The starting design is a helical minibinder of 78 residues that lays its second helix against a helical surface of its target, an ABM domain-containing protein. All structures and binding outcomes here are computational estimates, and none has been measured.

Target sequence: MAVKAYLEITMQIPAENRKAAAKVYSDYRKPFLETIPGAESKALLVRDEDVQVLHGFDSIEHAEDYLKSEMFTKHVFPCLKPTWTADPEVRIFSVVG

Starting binder: SEEVKREMREELKRVLAVADIIAALLPKPEAPQFYREVYSKYSESSNASEFKREAEKVLAKYARKALEYIAAGGKPNQ

Here is the predicted structure of the unmutated complex.
């Protein structure tokens, strides 16, 4: 299936919390790809300034549904919250090319 | 394979149904770590039989913690 939408969750994570955040990403990557409707890809992107989880979906609707899902709201978000210093930036993009 | 993924998903549903029961008896702050350990076993496992075996160890560990909490006078869902 083709990726037609990206969900970007960008977080301000200090260096001392980067390993913990990466572990949360690793624990939930396979469950995300295998159980979340429309999930096509997941990547952890890192730079000095911030950390981003980039999620590929087959539709915008599925990306929006994930943000409301039990996996995200009850498990992923609460596990990541202690690692960041500011509210995450959440953006959804349509793929045009 | 798609059959392996399907079997894994079905086993996860069964494990999570049990996990929900145990989590209702745990102190609320422990529930995120409990579920995280369950999902970690899913990520580490190659098939449903391995996942079931490993997840049952996590379920047993937290079931024991829940019973100890209740026995010590703890209140469910706190």
């Amino acid at each position: 299936m083709a990726v037609k939408a990206y969900l970007e969750i960008t977080m301000q994570i200090p260096a001392e919390n980067r390993k913990a955040a990466a572990k949360v990403y690793s624990d939930y990557r396979k469950p995300f790809l295998e159980t979340i409707p429309g999930a096509e890809s997941k990547a952890l992107l890192v730079r000095d300034e911030d950390v981003q989880v980039l999620h590929g979906f087959d539709s915008i609707e599925h990306a929006e549904d994930y943000l409301k899902s039990e996996m995200f709201t009850k498990h992923v978000f609460p596990c990541l919250k202690p690692t960041w210093t500011a509210d995450p930036e959440v953006r959804i993009f349509s793929v045009v090319g | 394979s798609e059959e392996v993924k399907r079997e894994m998903r079905e086993e996860l549903k069964r494990v999570l149904a049990v996990a929900d029961i145990i989590a209702a008896l745990l102190p609320k702050p422990e529930a995120p770590q409990f579920y995280r350990e369950v999902y970690s076993k899913y990520s580490e496992s190659s098939n449903a039989s391995e996942f079931k075996r490993e997840a049952e160890k996590v379920l047993a560990k937290y079931a024991r913690k829940a019973l100890e909490y209740i026995a010590a006078g703890g209140k469910p869902n706190q």

Along binder helix 2, Y35, R36, Y39, S40, Y42 and S43 face a patch formed by target D27, Y28, K30, P31, E34, M71 and H75. Binder R9, in helix 1, rests against target E34 and T35, while the backbone of binder loop residue S45 hydrogen-bonds to target K30. Each variant makes one mutation in the incumbent, the best design so far.

What does Y42F do to a helix 2 tyrosine that lies against target K30, P31 and E34 and hydrogen-bonds to E34? The calculation strongly disfavors it, and the binder can no longer be placed reliably. Phenylalanine keeps the ring but lacks the hydroxyl, suggesting that the bond to E34 matters.

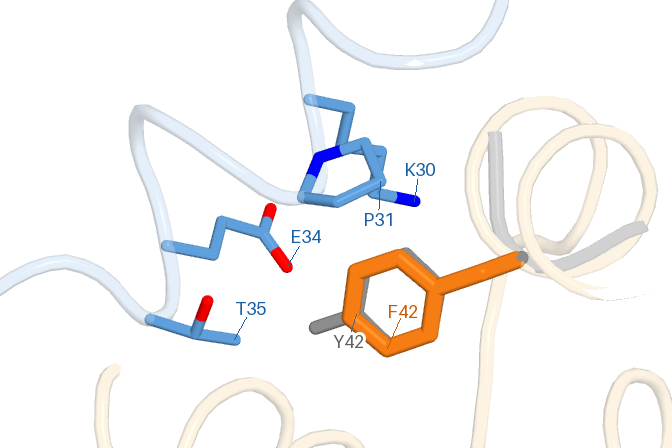
Y42F beside target K30, P31, E34 and T35, with the old side chain gray, the new one orange and target residues blue. Throughout, dashed lines are the polar contacts of just the one model drawn; the text counts only contacts that most of the models share.

Binder S43, next along the helix, hydrogen-bonds to the backbone of target D27; how does S43P fare? It is predicted to bind far worse, with no dependable bound arrangement. Proline has no hydroxyl to offer and probably distorts the helix too.

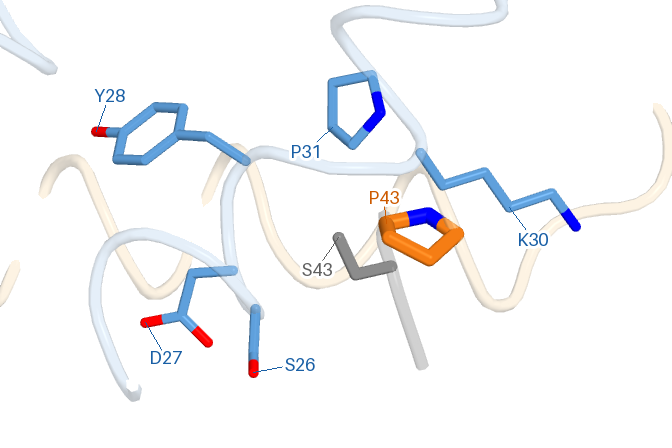
S43P with target S26, D27, Y28, K30 and P31.

What follows from S40G, which removes a helix 2 side chain that touches and hydrogen-bonds to target D27? Predicted affinity is higher, and this variant becomes the incumbent. Glycine hardly reaches D27, but binder R36 gains contact with target V24 and Y28, and binder S43 settles against D27. These neighbors may more than repay the lost bond.

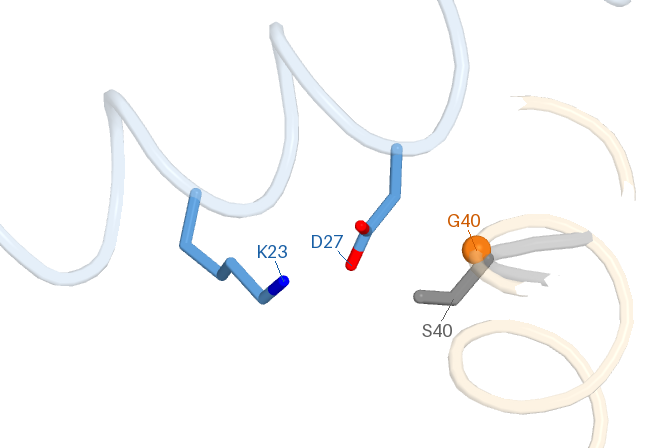
S40G with target K23 and D27.

Binder Y39, in helix 2, nestles among target Y28, P31, M71 and H75; what happens with Y39E? The variant is a much poorer predicted binder, and its placement is uncertain. A charged carboxylate is likely a poor substitute for a broad ring in this largely nonpolar site.

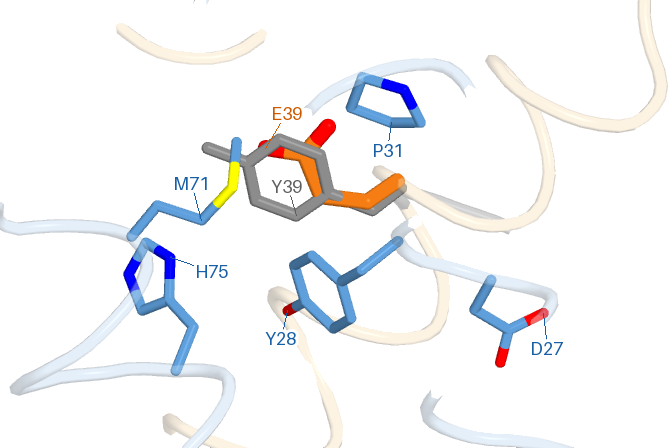
Y39E with target D27, Y28, P31, M71 and H75.

How does K5R compare, given that this helix 1 lysine only grazes target E34? Predicted affinity is far lower. The arginine does lie against E34, while binder S43 loses its packing with target D27 and binder R36 is no longer near the like charge of target K23. These mixed shifts do not explain so large a drop.

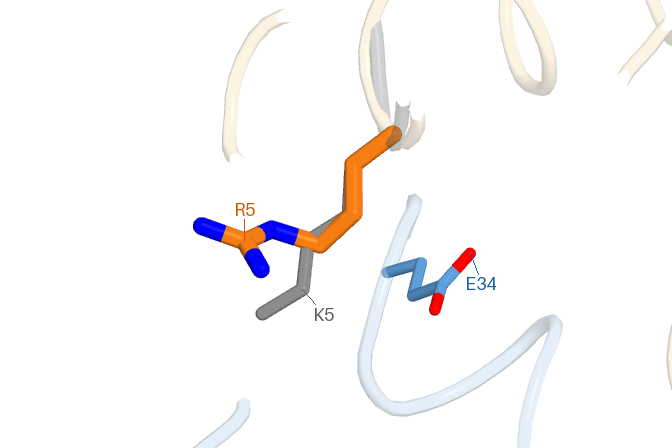
K5R with target E34.

In the incumbent, binder S43 touches target D27 and hydrogen-bonds to the backbone of S26 and D27; what does S43Y bring? It is heavily disfavored by the calculation, which finds no convincing complex. Tyrosine presumably is too bulky here and holds its hydroxyl too far out to replace serine's.

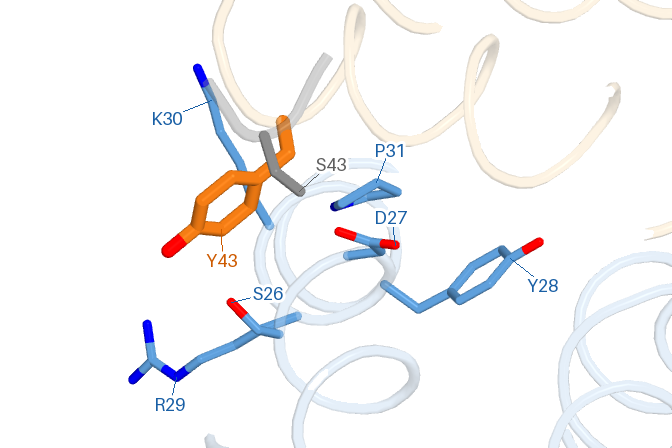
S43Y with target S26, D27, Y28, R29, K30 and P31.

Binder R36, in helix 2, contacts target V24, D27, Y28 and C79 and forms a salt bridge with D27, close to the positive K23; what is the effect of R36I? The variant is predicted to bind worse. Isoleucine retains only the C79 contact, probably because a short, branched hydrocarbon can neither span the patch nor bond to D27.

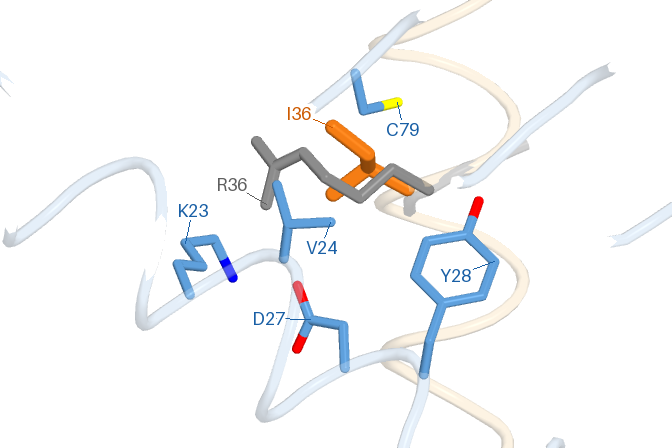
R36I with target K23, V24, D27, Y28 and C79.

What about Y42H, replacing the tyrosine that covers target K30 and P31 and bonds to E34? Predicted binding is much worse, and no trustworthy docking emerges. Histidine can donate a hydrogen bond but has less reach, so the site seems to need both tyrosine's length and its hydroxyl.

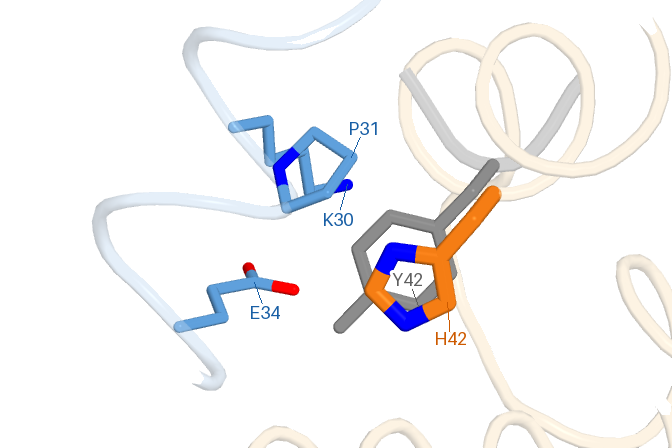
Y42H with target K30, P31 and E34.

Binder L67, in helix 3, makes no lasting contact with the target; how does L67K fare? The calculation favors it, and it joins S40G in the incumbent. Lysine makes no lasting contact either, and binder R9 loses touch with target E34. The contacts do not explain the gain, which might arise within the binder itself.

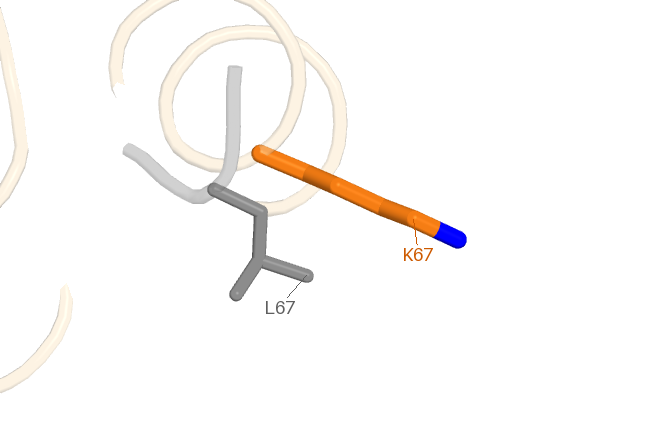
L67K, with no target residue near enough to draw.

What does P32D do to a helix 2 position that just brushes target C79? It gives a far poorer predicted binder. Aspartate finds no consistent partner, and binder R36 loses packing against target V24 and D27. Proline may help position this stretch of helix for its neighbors.

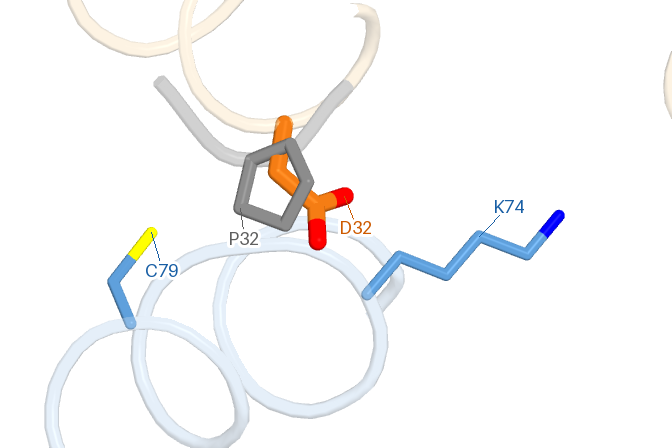
P32D with target K74 and C79.

Binder Y35, in helix 2, leans on target H75; what comes of Y35T? Predicted affinity falls sharply. Threonine still touches H75, binder Y39 gains contact with target M71, and binder R36 is no longer close to target K23. None of this accounts for the loss, though a ring may cover H75 better than a small side chain can.

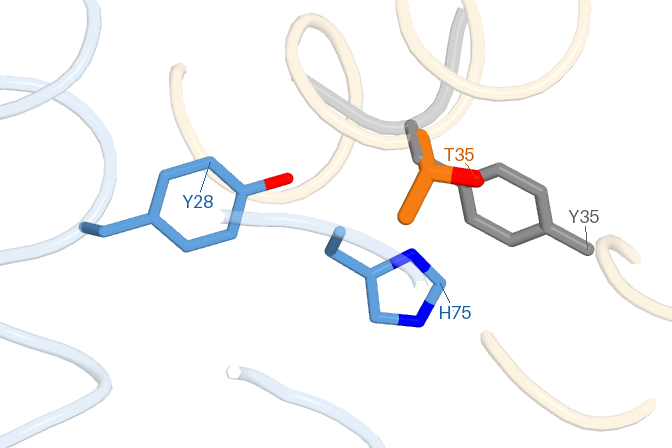
Y35T with target Y28 and H75.

How does S46K turn out, at a loop serine in marginal contact with target K30? It is strongly disfavored by the calculation. The lysine has no stable target contact. Repulsion from K30 is plausible, but the contacts alone say little.

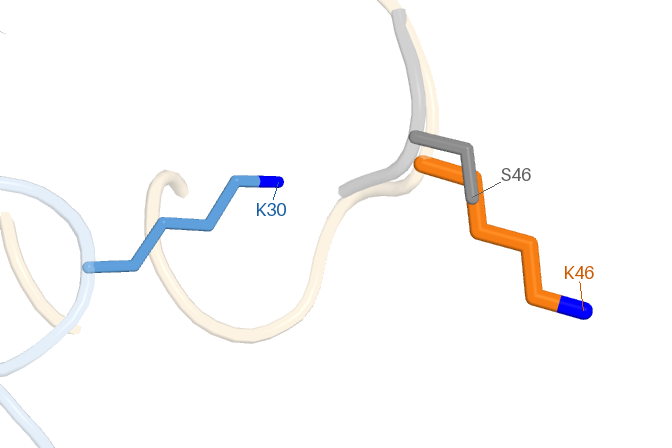
S46K with target K30.

What happens with R36Q, replacing the arginine that spans target V24, Y28 and C79 and pairs with D27 near K23? The variant is predicted to bind far better and becomes the incumbent, retaining S40G and L67K. Glutamine keeps the packing and trades the salt bridge for a hydrogen bond to D27. It probably benefits from shedding the positive charge beside K23 while preserving the contacts that isoleucine loses.

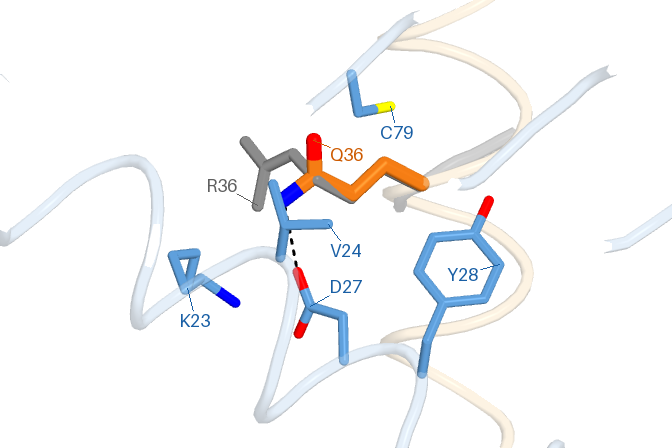
R36Q with target K23, V24, D27, Y28 and C79.

Binder S43 still rests on target D27 and bonds to its backbone; what does S43R do? Predicted affinity is much lower. Arginine forms a salt bridge with D27 and bonds to the backbone of target S26, and binder Y42 gains a backbone hydrogen bond to target K30. However, the new charge sits near target K23, and this, with the added bulk and the lost D27 backbone bond, may outweigh the gains.

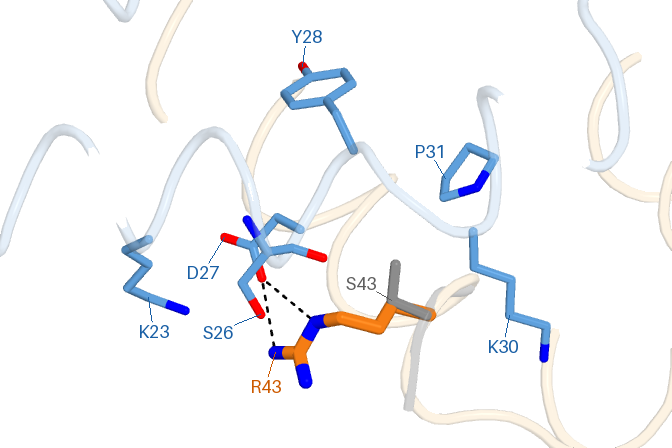
S43R with target K23, S26, D27, Y28, K30 and P31.

What is the result of I70R, at a helix 3 position with no persistent target contact? Predicted binding is essentially unchanged, and the incumbent stays. Arginine does not engage the target either, consistent with a position outside the interface.

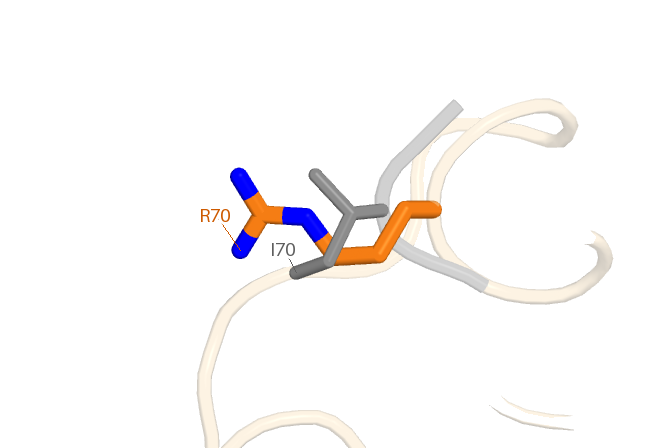
I70R, with no target residue near enough to draw.

Binder G40 scarcely meets target D27; how does G40Y compare? The calculation rates the two about equally, so glycine is kept. Tyrosine lies against D27 while binder S43 loses its packing there, perhaps an even trade. Small size alone therefore seems unlikely to explain glycine's advantage over serine.

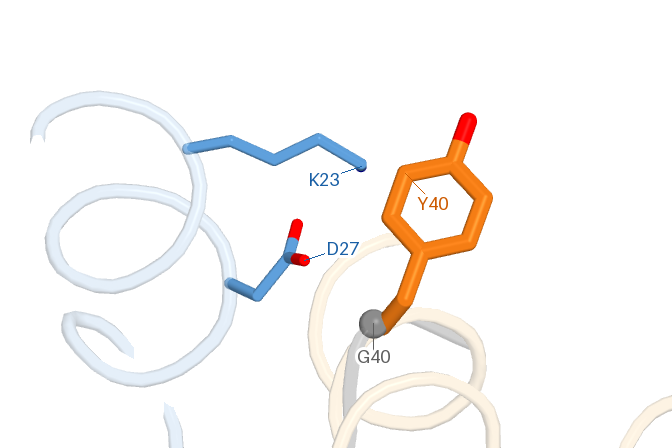
G40Y with target K23 and D27.

What does S43T do to the serine that touches target D27 and bonds to its backbone? Predicted affinity stays about level, and serine is retained. Threonine preserves both interactions and adds contact with target K30, suggesting that a small side chain bearing a hydroxyl is what fits here.

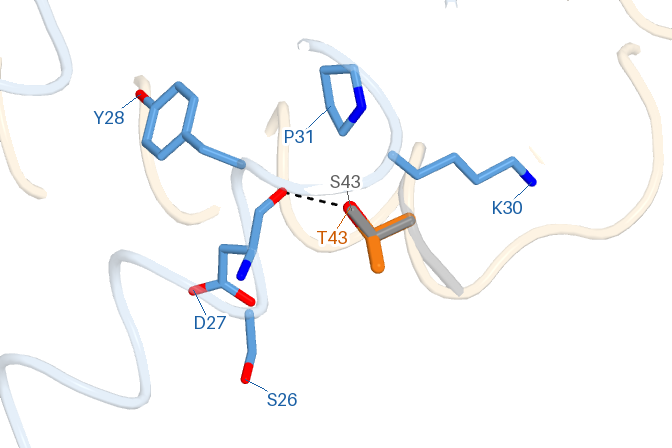
S43T with target S26, D27, Y28, K30 and P31.

The best design overall carries S40G, L67K and R36Q. It is a far better predicted binder than the start, and its interface is modelled with confidence.

Final binder: SEEVKREMREELKRVLAVADIIAALLPKPEAPQFYQEVYGKYSESSNASEFKREAEKVLAKYARKAKEYIAAGGKPNQ

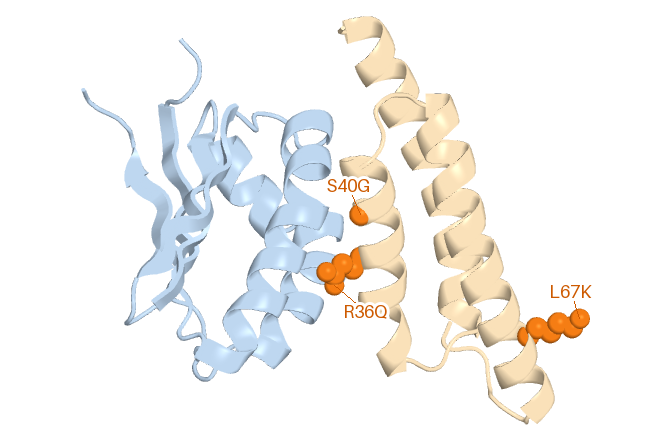
The whole final complex, with the target pale blue, the binder pale orange and side chains that differ from the start as orange spheres.

Against this target, the predictions favor an interface carried by binder helix 2. They prefer tyrosine at 35 against target H75, at 39 among target Y28, P31, M71 and H75, and at 42, where the hydroxyl reaches target E34. Binder position 36 does best with neutral, polar glutamine, long enough to span target V24, Y28 and C79 while bonding to D27. Position 43 suits serine or threonine, bonded to the target backbone. Position 40 takes glycine or tyrosine about equally, and lysine is favored over leucine at 67 for reasons the interface does not reveal.

The predictions argue against trimming those tyrosines, placing proline or a bulky residue at 43, and putting positive charge near target K23. They also disfavor K5R, P32D and S46K, so a binder residue with little target contact is not necessarily free to change.